# Reading a Binder Against a DsrE Family Protein, Substitution by Substitution

The target is a DsrE family protein from *Desulfovibrio*.

Target sequence: MADALCLHIDANDPARLRLALKNARNYLTVVGEAPVTLLANGPAVNLFTAPNPELEAMAAELTGKGVRIELCQFALNEHKITPEQLWSCCTVVPAGMGALVEMQRKGYAYVKP

Starting binder, an antibody Fv with a heavy chain (HC) and a light chain (LC), each numbered sequentially as shown: VH: QVQLVQSGAEVKKPGSSVKVSCKASGGSISRHMLSWVRQAPGQGLEWMGWIISVYGITNYAQKFQGRVIITADESSNTAYMELNSLKSEDTAVYYCAKDIDLDPYSYFRVDSFALGIWGQGTMVTVSS VL: DIVLTQTPLSLPVSLGDQASISCRSSQSYSNPPARKLFHWYLQKPGQSPKLLIYKASNRASGVPDRFSGSGSGTDFTLKISRVEAEDLGVYFCSQINFNFQFTFGAGTKLELK

Modelled complex:
Amino acid sequence: MADALCLHIDANDPARLRLALKNARNYLTVVGEAPVTLLANGPAVNLFTAPNPELEAMAAELTGKGVRIELCQFALNEHKITPEQLWSCCTVVPAGMGALVEMQRKGYAYVKP
Amino acid sequence: QVQLVQSGAEVKKPGSSVKVSCKASGGSISRHMLSWVRQAPGQGLEWMGWIISVYGITNYAQKFQGRVIITADESSNTAYMELNSLKSEDTAVYYCAKDIDLDPYSYFRVDSFALGIWGQGTMVTVSS
Amino acid sequence: DIVLTQTPLSLPVSLGDQASISCRSSQSYSNPPARKLFHWYLQKPGQSPKLLIYKASNRASGVPDRFSGSGSGTDFTLKISRVEAEDLGVYFCSQINFNFQFTFGAGTKLELK
Repeated sequence: MADALCLHIDANDPARLRLALKNARNYLTVVGEAPVTLLANGPAVNLFTAPNPELEAMAAELTGKGVRIELCQFALNEHKITPEQLWSCCTVVPAGMGALVEMQRKGYAYVKP
Repeated sequence: QVQLVQSGAEVKKPGSSVKVSCKASGGSISRHMLSWVRQAPGQGLEWMGWIISVYGITNYAQKFQGRVIITADESSNTAYMELNSLKSEDTAVYYCAKDIDLDPYSYFRVDSFALGIWGQGTMVTVSS
Repeated sequence: DIVLTQTPLSLPVSLGDQASISCRSSQSYSNPPARKLFHWYLQKPGQSPKLLIYKASNRASGVPDRFSGSGSGTDFTLKISRVEAEDLGVYFCSQINFNFQFTFGAGTKLELK
């Protein structure tokens, strides 16, 4: 299994999310199979409550291939987002920065598109 | 192999507070979810809250919000649960329990948390 | 909030019987699937609870293969193929939600007739 990859977004900007999803797809195309996580904190968590058929389809494709899309619970609380409002492909972590640190301790490469 | 050893039984009066300790050996608990679960006599299990102490993150069940304080001391590898404004209904055995981390590539994921290691329990009796 | 409904609450058996315990969750999740958030614990008389089955179907270390767990969506089942005396006690189902809060079922007491 190839090296694990962490993609981190924090801006409420659909272009950043699109780029992160393309990066994940391209990485898996090159290496075949690897642990890949897209982590969103800050304002980026809002992207996952808004209808966006193109990005939802890309996200669903990638999570179907084992990519994890994880949102920071502190950010969700700050933005008053409940888990029921998220795209079905999303999951959560208790704190995004804690998850980022732990992933790096476990050898994930860190990329912020 | 981590082991959790809790402080001894306590008898308390209504309105007072109790602070139960949970000391770990065989590994650090600071980067793990450490939960507190209680069981009233003849009753089921009731989750109270958890701490991930390296990041200062706590989460409390709504029922205990405002009365429970979960802390940890990294230097002594010990977690604490303090329950305030005790009532007779708080008579229970209090357990600490640590998650079992079986996923080498993810930490603190919602699907990584099972309570795999339990302390022996601490009986707290609240009576006048 | 998750509500876990265990049935039955009391299960009288003879040694050697097959036993089956059900747990229904009020919540279903698709990613990760609800079964990955779902666990079984056994509390033998006078002892602390112990993890028995994690992620719906995985036996914890030291758990005999006569124990099996299954289920998906909202419906989960624990089976014991041949009950032995050491299996007596109270079985609790448990699930964690996306706010990282645990819920336990009310328990099923497995006891001799």

Every structure here, and every rise, fall or tie in binding, is a computational estimate, not a measurement.

## CDR-H1, CDR-H2 and the CDR-L3 loop

Trial 1 is HC R31K+Y55F, one substitution in CDR-H1 and one in CDR-H2. The binder bearing R31K+Y55F is predicted to stick to the target far worse than the best design so far, which is still the starting design. Before the change, HC R31 forms a salt bridge with the target's E102 and lies along its R105. HC Y55 packs on the target's G98, V101 and E102, and hydrogen-bonds to E102. Afterwards the model can't place either new side chain with confidence. Y55F removes the hydroxyl, so a lost hydrogen bond may contribute, but K31 keeps its positive charge, and the pair can't be split. The starting design stays the best.

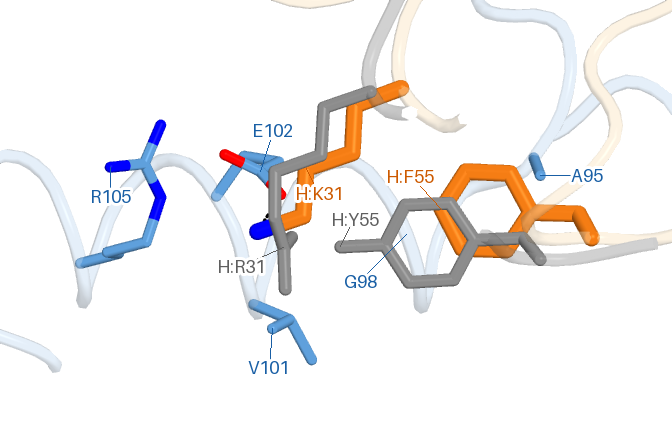
HC R31K+Y55F near the target's A95, G98, V101, E102 and R105, with the old side chains in gray, the new ones in orange and the target's residues in blue. Here and below, any dashes link polar atoms that lie close in one sampled model; the discussion ignores those that don't recur across predictions.

Trial 2 is LC F100L, in CDR-L3. Now, when it comes to F100L, binding to the target is predicted to get better. F100 packs on the target's V92, V93 and P94, and L100 packs on the same three. Around it, HC I52 now packs on P94, HC R109 on E70, and LC F98 on L86. Leucine is smaller than phenylalanine but just as greasy, so it probably still suits this nonpolar patch while its neighbors settle closer. F100L is carried forward as the best design so far.

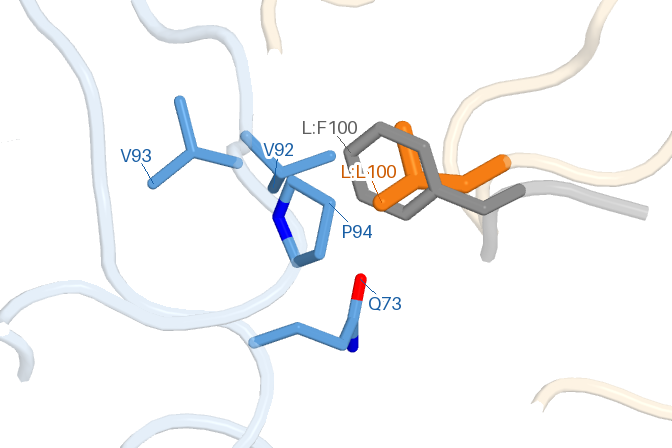
LC F100L beside the target's Q73, V92, V93 and P94.

Trial 3 is HC R31M, back in CDR-H1 and this time alone. Seemingly, the R31M variant's predicted affinity for the target, compared with that of the best design so far, is far lower. R31 has its salt bridge with the target's E102 and its packing on R105, despite the like charge there. M31 has no charge to offer E102, and the model finds no dependable placement for it. The likely reason is the missing salt bridge. The design with LC L100 stays the best.

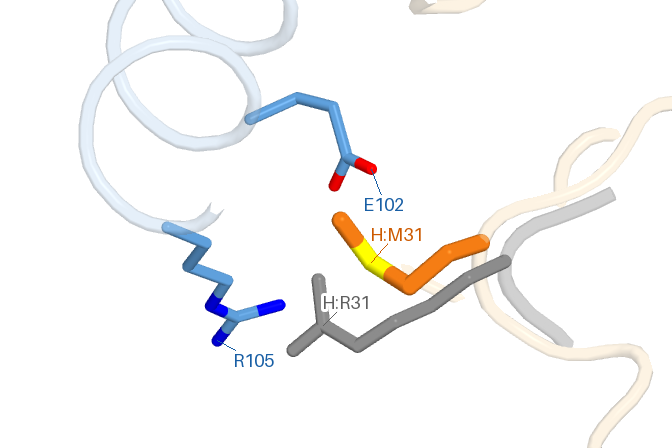
HC R31M beside the target's E102 and R105.

## Along CDR-H3

Trial 4 is HC F108R, in CDR-H3. With F108R introduced, the computed affinity of the binder for the target falls sharply. F108 packs its ring on the target's P94 and E102. R108 has no trustworthy position in the model, so we can't read off new contacts. Presumably a charged side chain is a poor stand-in for an aromatic ring against a proline. The best design so far is unchanged.

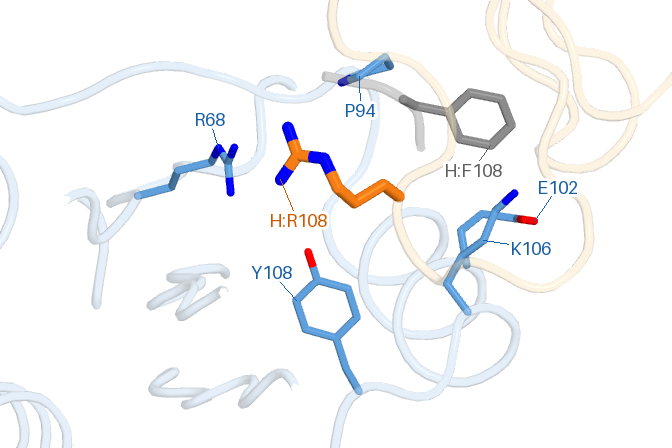
HC F108R, laid onto the earlier design's pose, near the target's R68, P94, E102, K106 and Y108.

Trial 5 is HC V110I, two positions further along the same loop. The binder bearing V110I is predicted to stick to the target about as well as the best design so far. V110 only grazes the target's T91 and V92. I110, one carbon larger, packs properly on V92, and HC R109 picks up a hydrogen bond to the target's T37. On paper those are gains, yet the prediction doesn't move, and the contacts don't tell us why. V110I is not carried forward.

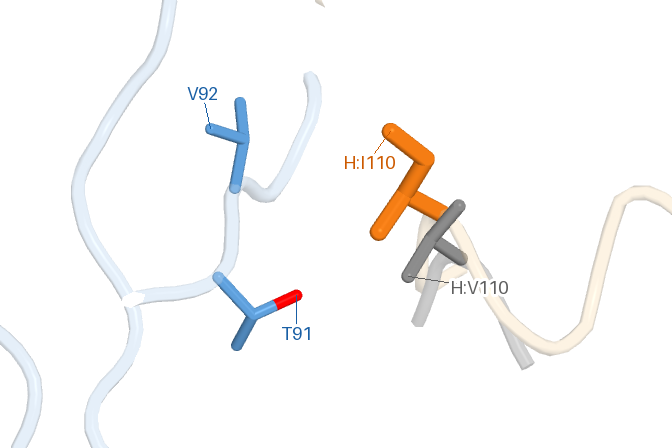
HC V110I beside the target's T91 and V92.

Trial 6 is HC S106P, also in CDR-H3. When it comes to S106P, binding to the target is expected to get worse. The backbone of S106 hydrogen-bonds to the target's K106. With P106 that bond is gone, though the proline ring packs on K106 and Y108. Elsewhere, HC Y105 loses its packing on A4, LC P32 on T91, and LC F98 on L86. It seems the ring's new packing doesn't make up for what is lost. The best design so far keeps its serine.

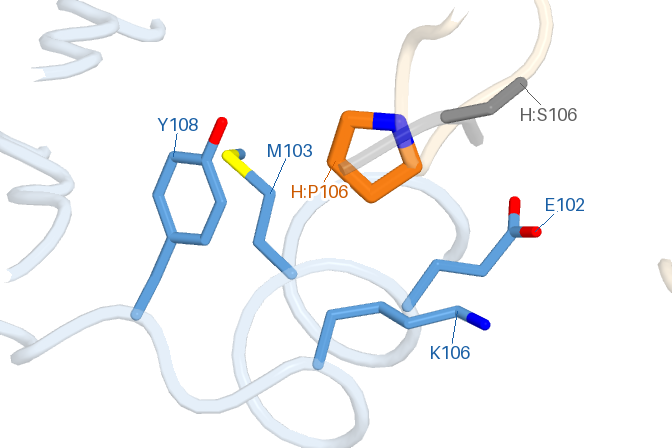
HC S106P near the target's E102, M103, K106 and Y108.

Trial 7 is HC Y107K, next door. Seemingly, the Y107K variant's modelled affinity for the target, compared with that of the best design so far, is far lower. Y107 is busy: it hydrogen-bonds to the target's T37 and E70, and packs on E70, A99, E102 and M103. K107 keeps only the packing on E102, and its positive charge now sits close to that of the target's K106. HC R109 gains a hydrogen bond to T37, but two light-chain contacts go: F98 with L86, and L100 with V92. Lost aromatic packing plus the charge clash is the plausible reading. Y107 stays.

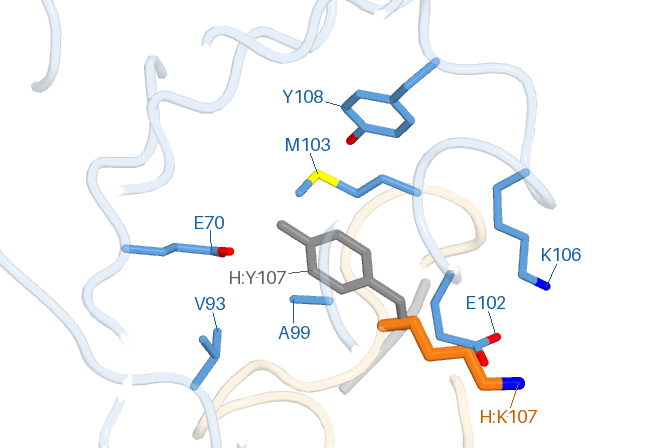
HC Y107K near the target's E70, V93, A99, E102, M103, K106 and Y108.

## The light-chain side, and CDR-H1 again

Trial 8 is LC F98V, in CDR-L3. With F98V introduced, the predicted affinity of the binder for the target falls. F98 packs on the target's P83, L86, T91 and V92. V98 just brushes V92, and LC L100 loses its own packing on V92. Valine is nonpolar too, so size is the likely issue: it is too small to cover what phenylalanine covers. The best design so far keeps F98.

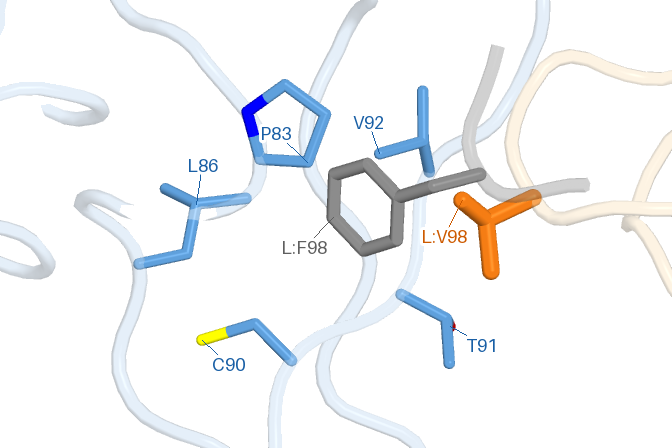
LC F98V near the target's P83, L86, C90, T91 and V92.

Trial 9 is HC R31T+P104D, joining CDR-H1 and CDR-H3. The binder bearing R31T+P104D is predicted to stick to the target far worse than the best design so far. R31 brings the salt bridge with the target's E102 and the packing on R105, while P104 scarcely meets K106. Neither T31 nor D104 gets a reliable position in the model. Threonine is uncharged, so the loss of the salt bridge is a reasonable suspect, but the two substitutions come together and P104D may share the blame. Neither is kept.

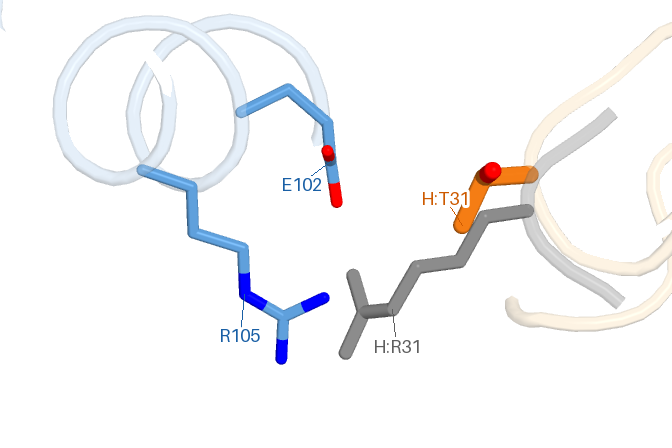
HC R31T beside the target's E102 and R105.

Trial 10 is LC P33I+A34R, two neighbors in CDR-L1. Now, when it comes to P33I+A34R, binding to the target is predicted to get better. Neither P33 nor A34 has a steady contact with the target. I33 lightly touches R68 and T91, and R34 does the same with T91 and V92. HC I57 now packs on A95 and HC F108 on A99, while HC R109 loses packing on E70 and LC P32 on T91. Perhaps the larger side chains simply reach the target where the old ones don't, though we can't say which of the two matters. Both are carried forward in the new best design so far.

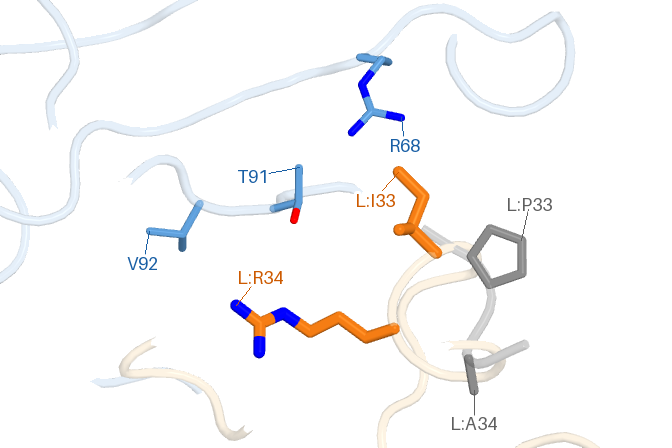
LC P33I+A34R near the target's R68, T91 and V92.

Trial 11 is HC R31Y, in CDR-H1. Seemingly, the R31Y variant's expected affinity for the target, compared with that of the best design so far, is lower. Y31 still packs on the target's R105, but the salt bridge with E102 is gone. HC Y55 also loses its hydrogen bond to E102 and its packing there, and HC I57 leaves A95. There are gains: the backbone of HC S106 hydrogen-bonds to K106, and HC Y107 both packs on T37 and hydrogen-bonds to it. The drop is smaller than with R31M, perhaps because the aromatic ring holds on to R105. R31 remains in the best design so far.

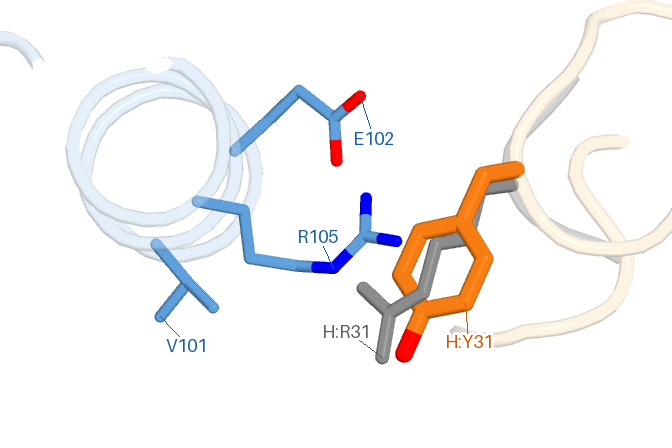
HC R31Y near the target's V101, E102 and R105.

## The charged contacts and the far end of CDR-H3

Trial 12 is HC Y55E+D111E, in CDR-H2 and CDR-H3. With Y55E+D111E introduced, the computed affinity of the binder for the target falls steeply. Y55 packs on the target's G98, V101 and E102 and hydrogen-bonds to E102; D111 forms a salt bridge with R68. The model has no settled position for either glutamate. E55 would bring a negative charge toward the negative E102, a likely problem. D111E keeps its charge and only adds length, so its share is unclear. The best design so far is unchanged.

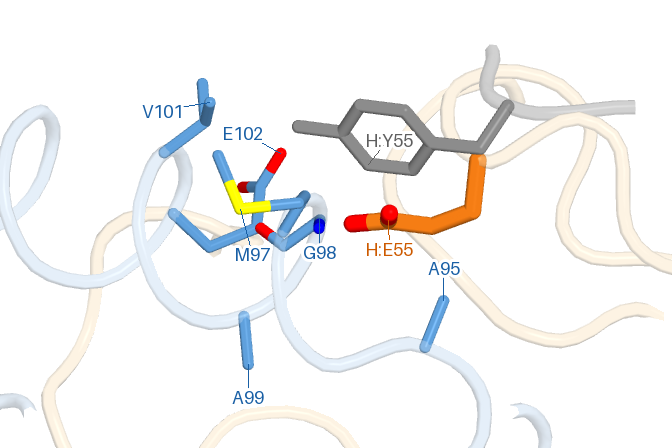
HC Y55E, laid onto the earlier design's pose, near the target's A95, M97, G98, A99, V101 and E102.

Trial 13 is HC R31D+R109E, which reverses two charges. The binder bearing R31D+R109E is predicted to stick to the target far worse than the best design so far. R31 pairs with the target's E102. R109 forms a salt bridge with E70, hydrogen-bonds to T37 and Y108, and packs on R68 despite the like charge. Neither acidic replacement is placed with confidence. Both would swap an attraction to a target glutamate for a repulsion, which probably hurts, but the trial can't weigh one against the other. Both arginines stay.

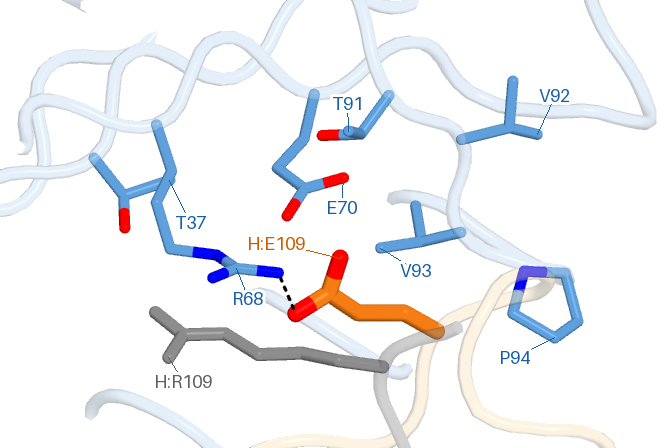
HC R109E near the target's T37, R68, E70, T91, V92, V93 and P94.

Trial 14 is HC A114I, toward the end of CDR-H3. When it comes to A114I, binding to the target is predicted to get better. Neither A114 nor I114 has a steady contact with the target, so any effect must be indirect. The backbone of HC S106 gains a hydrogen bond to K106, HC Y107 packs on E70, and LC F98 packs on T91, while HC I57 lets go of F74 and A95. Why a larger nonpolar residue here should help, the contacts don't show. A114I joins the best design so far.

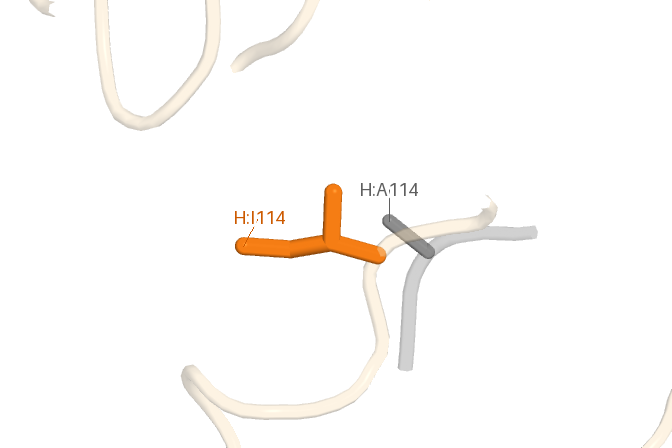
HC A114I, with no target residue close enough to be drawn.

The overall best design is therefore the starting Fv with LC F100L, LC P33I+A34R and HC A114I, and it is predicted to bind far better than the start.

Final binder sequence: VH: QVQLVQSGAEVKKPGSSVKVSCKASGGSISRHMLSWVRQAPGQGLEWMGWIISVYGITNYAQKFQGRVIITADESSNTAYMELNSLKSEDTAVYYCAKDIDLDPYSYFRVDSFILGIWGQGTMVTVSS VL: DIVLTQTPLSLPVSLGDQASISCRSSQSYSNPIRRKLFHWYLQKPGQSPKLLIYKASNRASGVPDRFSGSGSGTDFTLKISRVEAEDLGVYFCSQINFNLQFTFGAGTKLELK

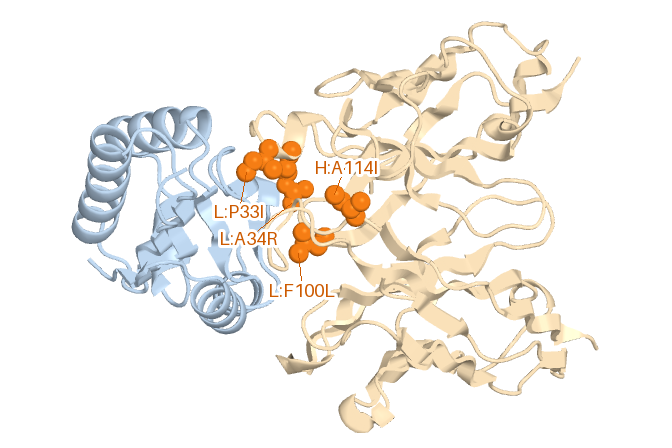
The whole final complex, with the target in pale blue, the binder in pale orange and the side chains that differ from the start as orange spheres.

## What this target wants from a binder

The predictions favor arginine at HC 31, facing the target's E102 and R105. Every replacement there comes out worse, although only M and Y are tried alone. Tyrosine, which keeps the packing on R105, loses less than methionine.

In CDR-H3, they favor aromatic side chains at HC 107 and 108, against the target's A99, E102 and P94; a positive charge at either is best avoided. Serine at HC 106 does better than proline, while HC 110 accepts valine or isoleucine equally.

On the light chain, the strip around the target's P83, L86, T91 and V92 wants a large nonpolar side chain at LC 98: phenylalanine, not valine. At LC 100, leucine beats phenylalanine. I33 and R34 help as a pair.

Some advice stays tentative. HC Y55, R109 and D111 all make contacts that look worth keeping, with E102, R68 and their neighbors, but they are only ever changed alongside something else. And HC I114 is favored for reasons the contacts leave open.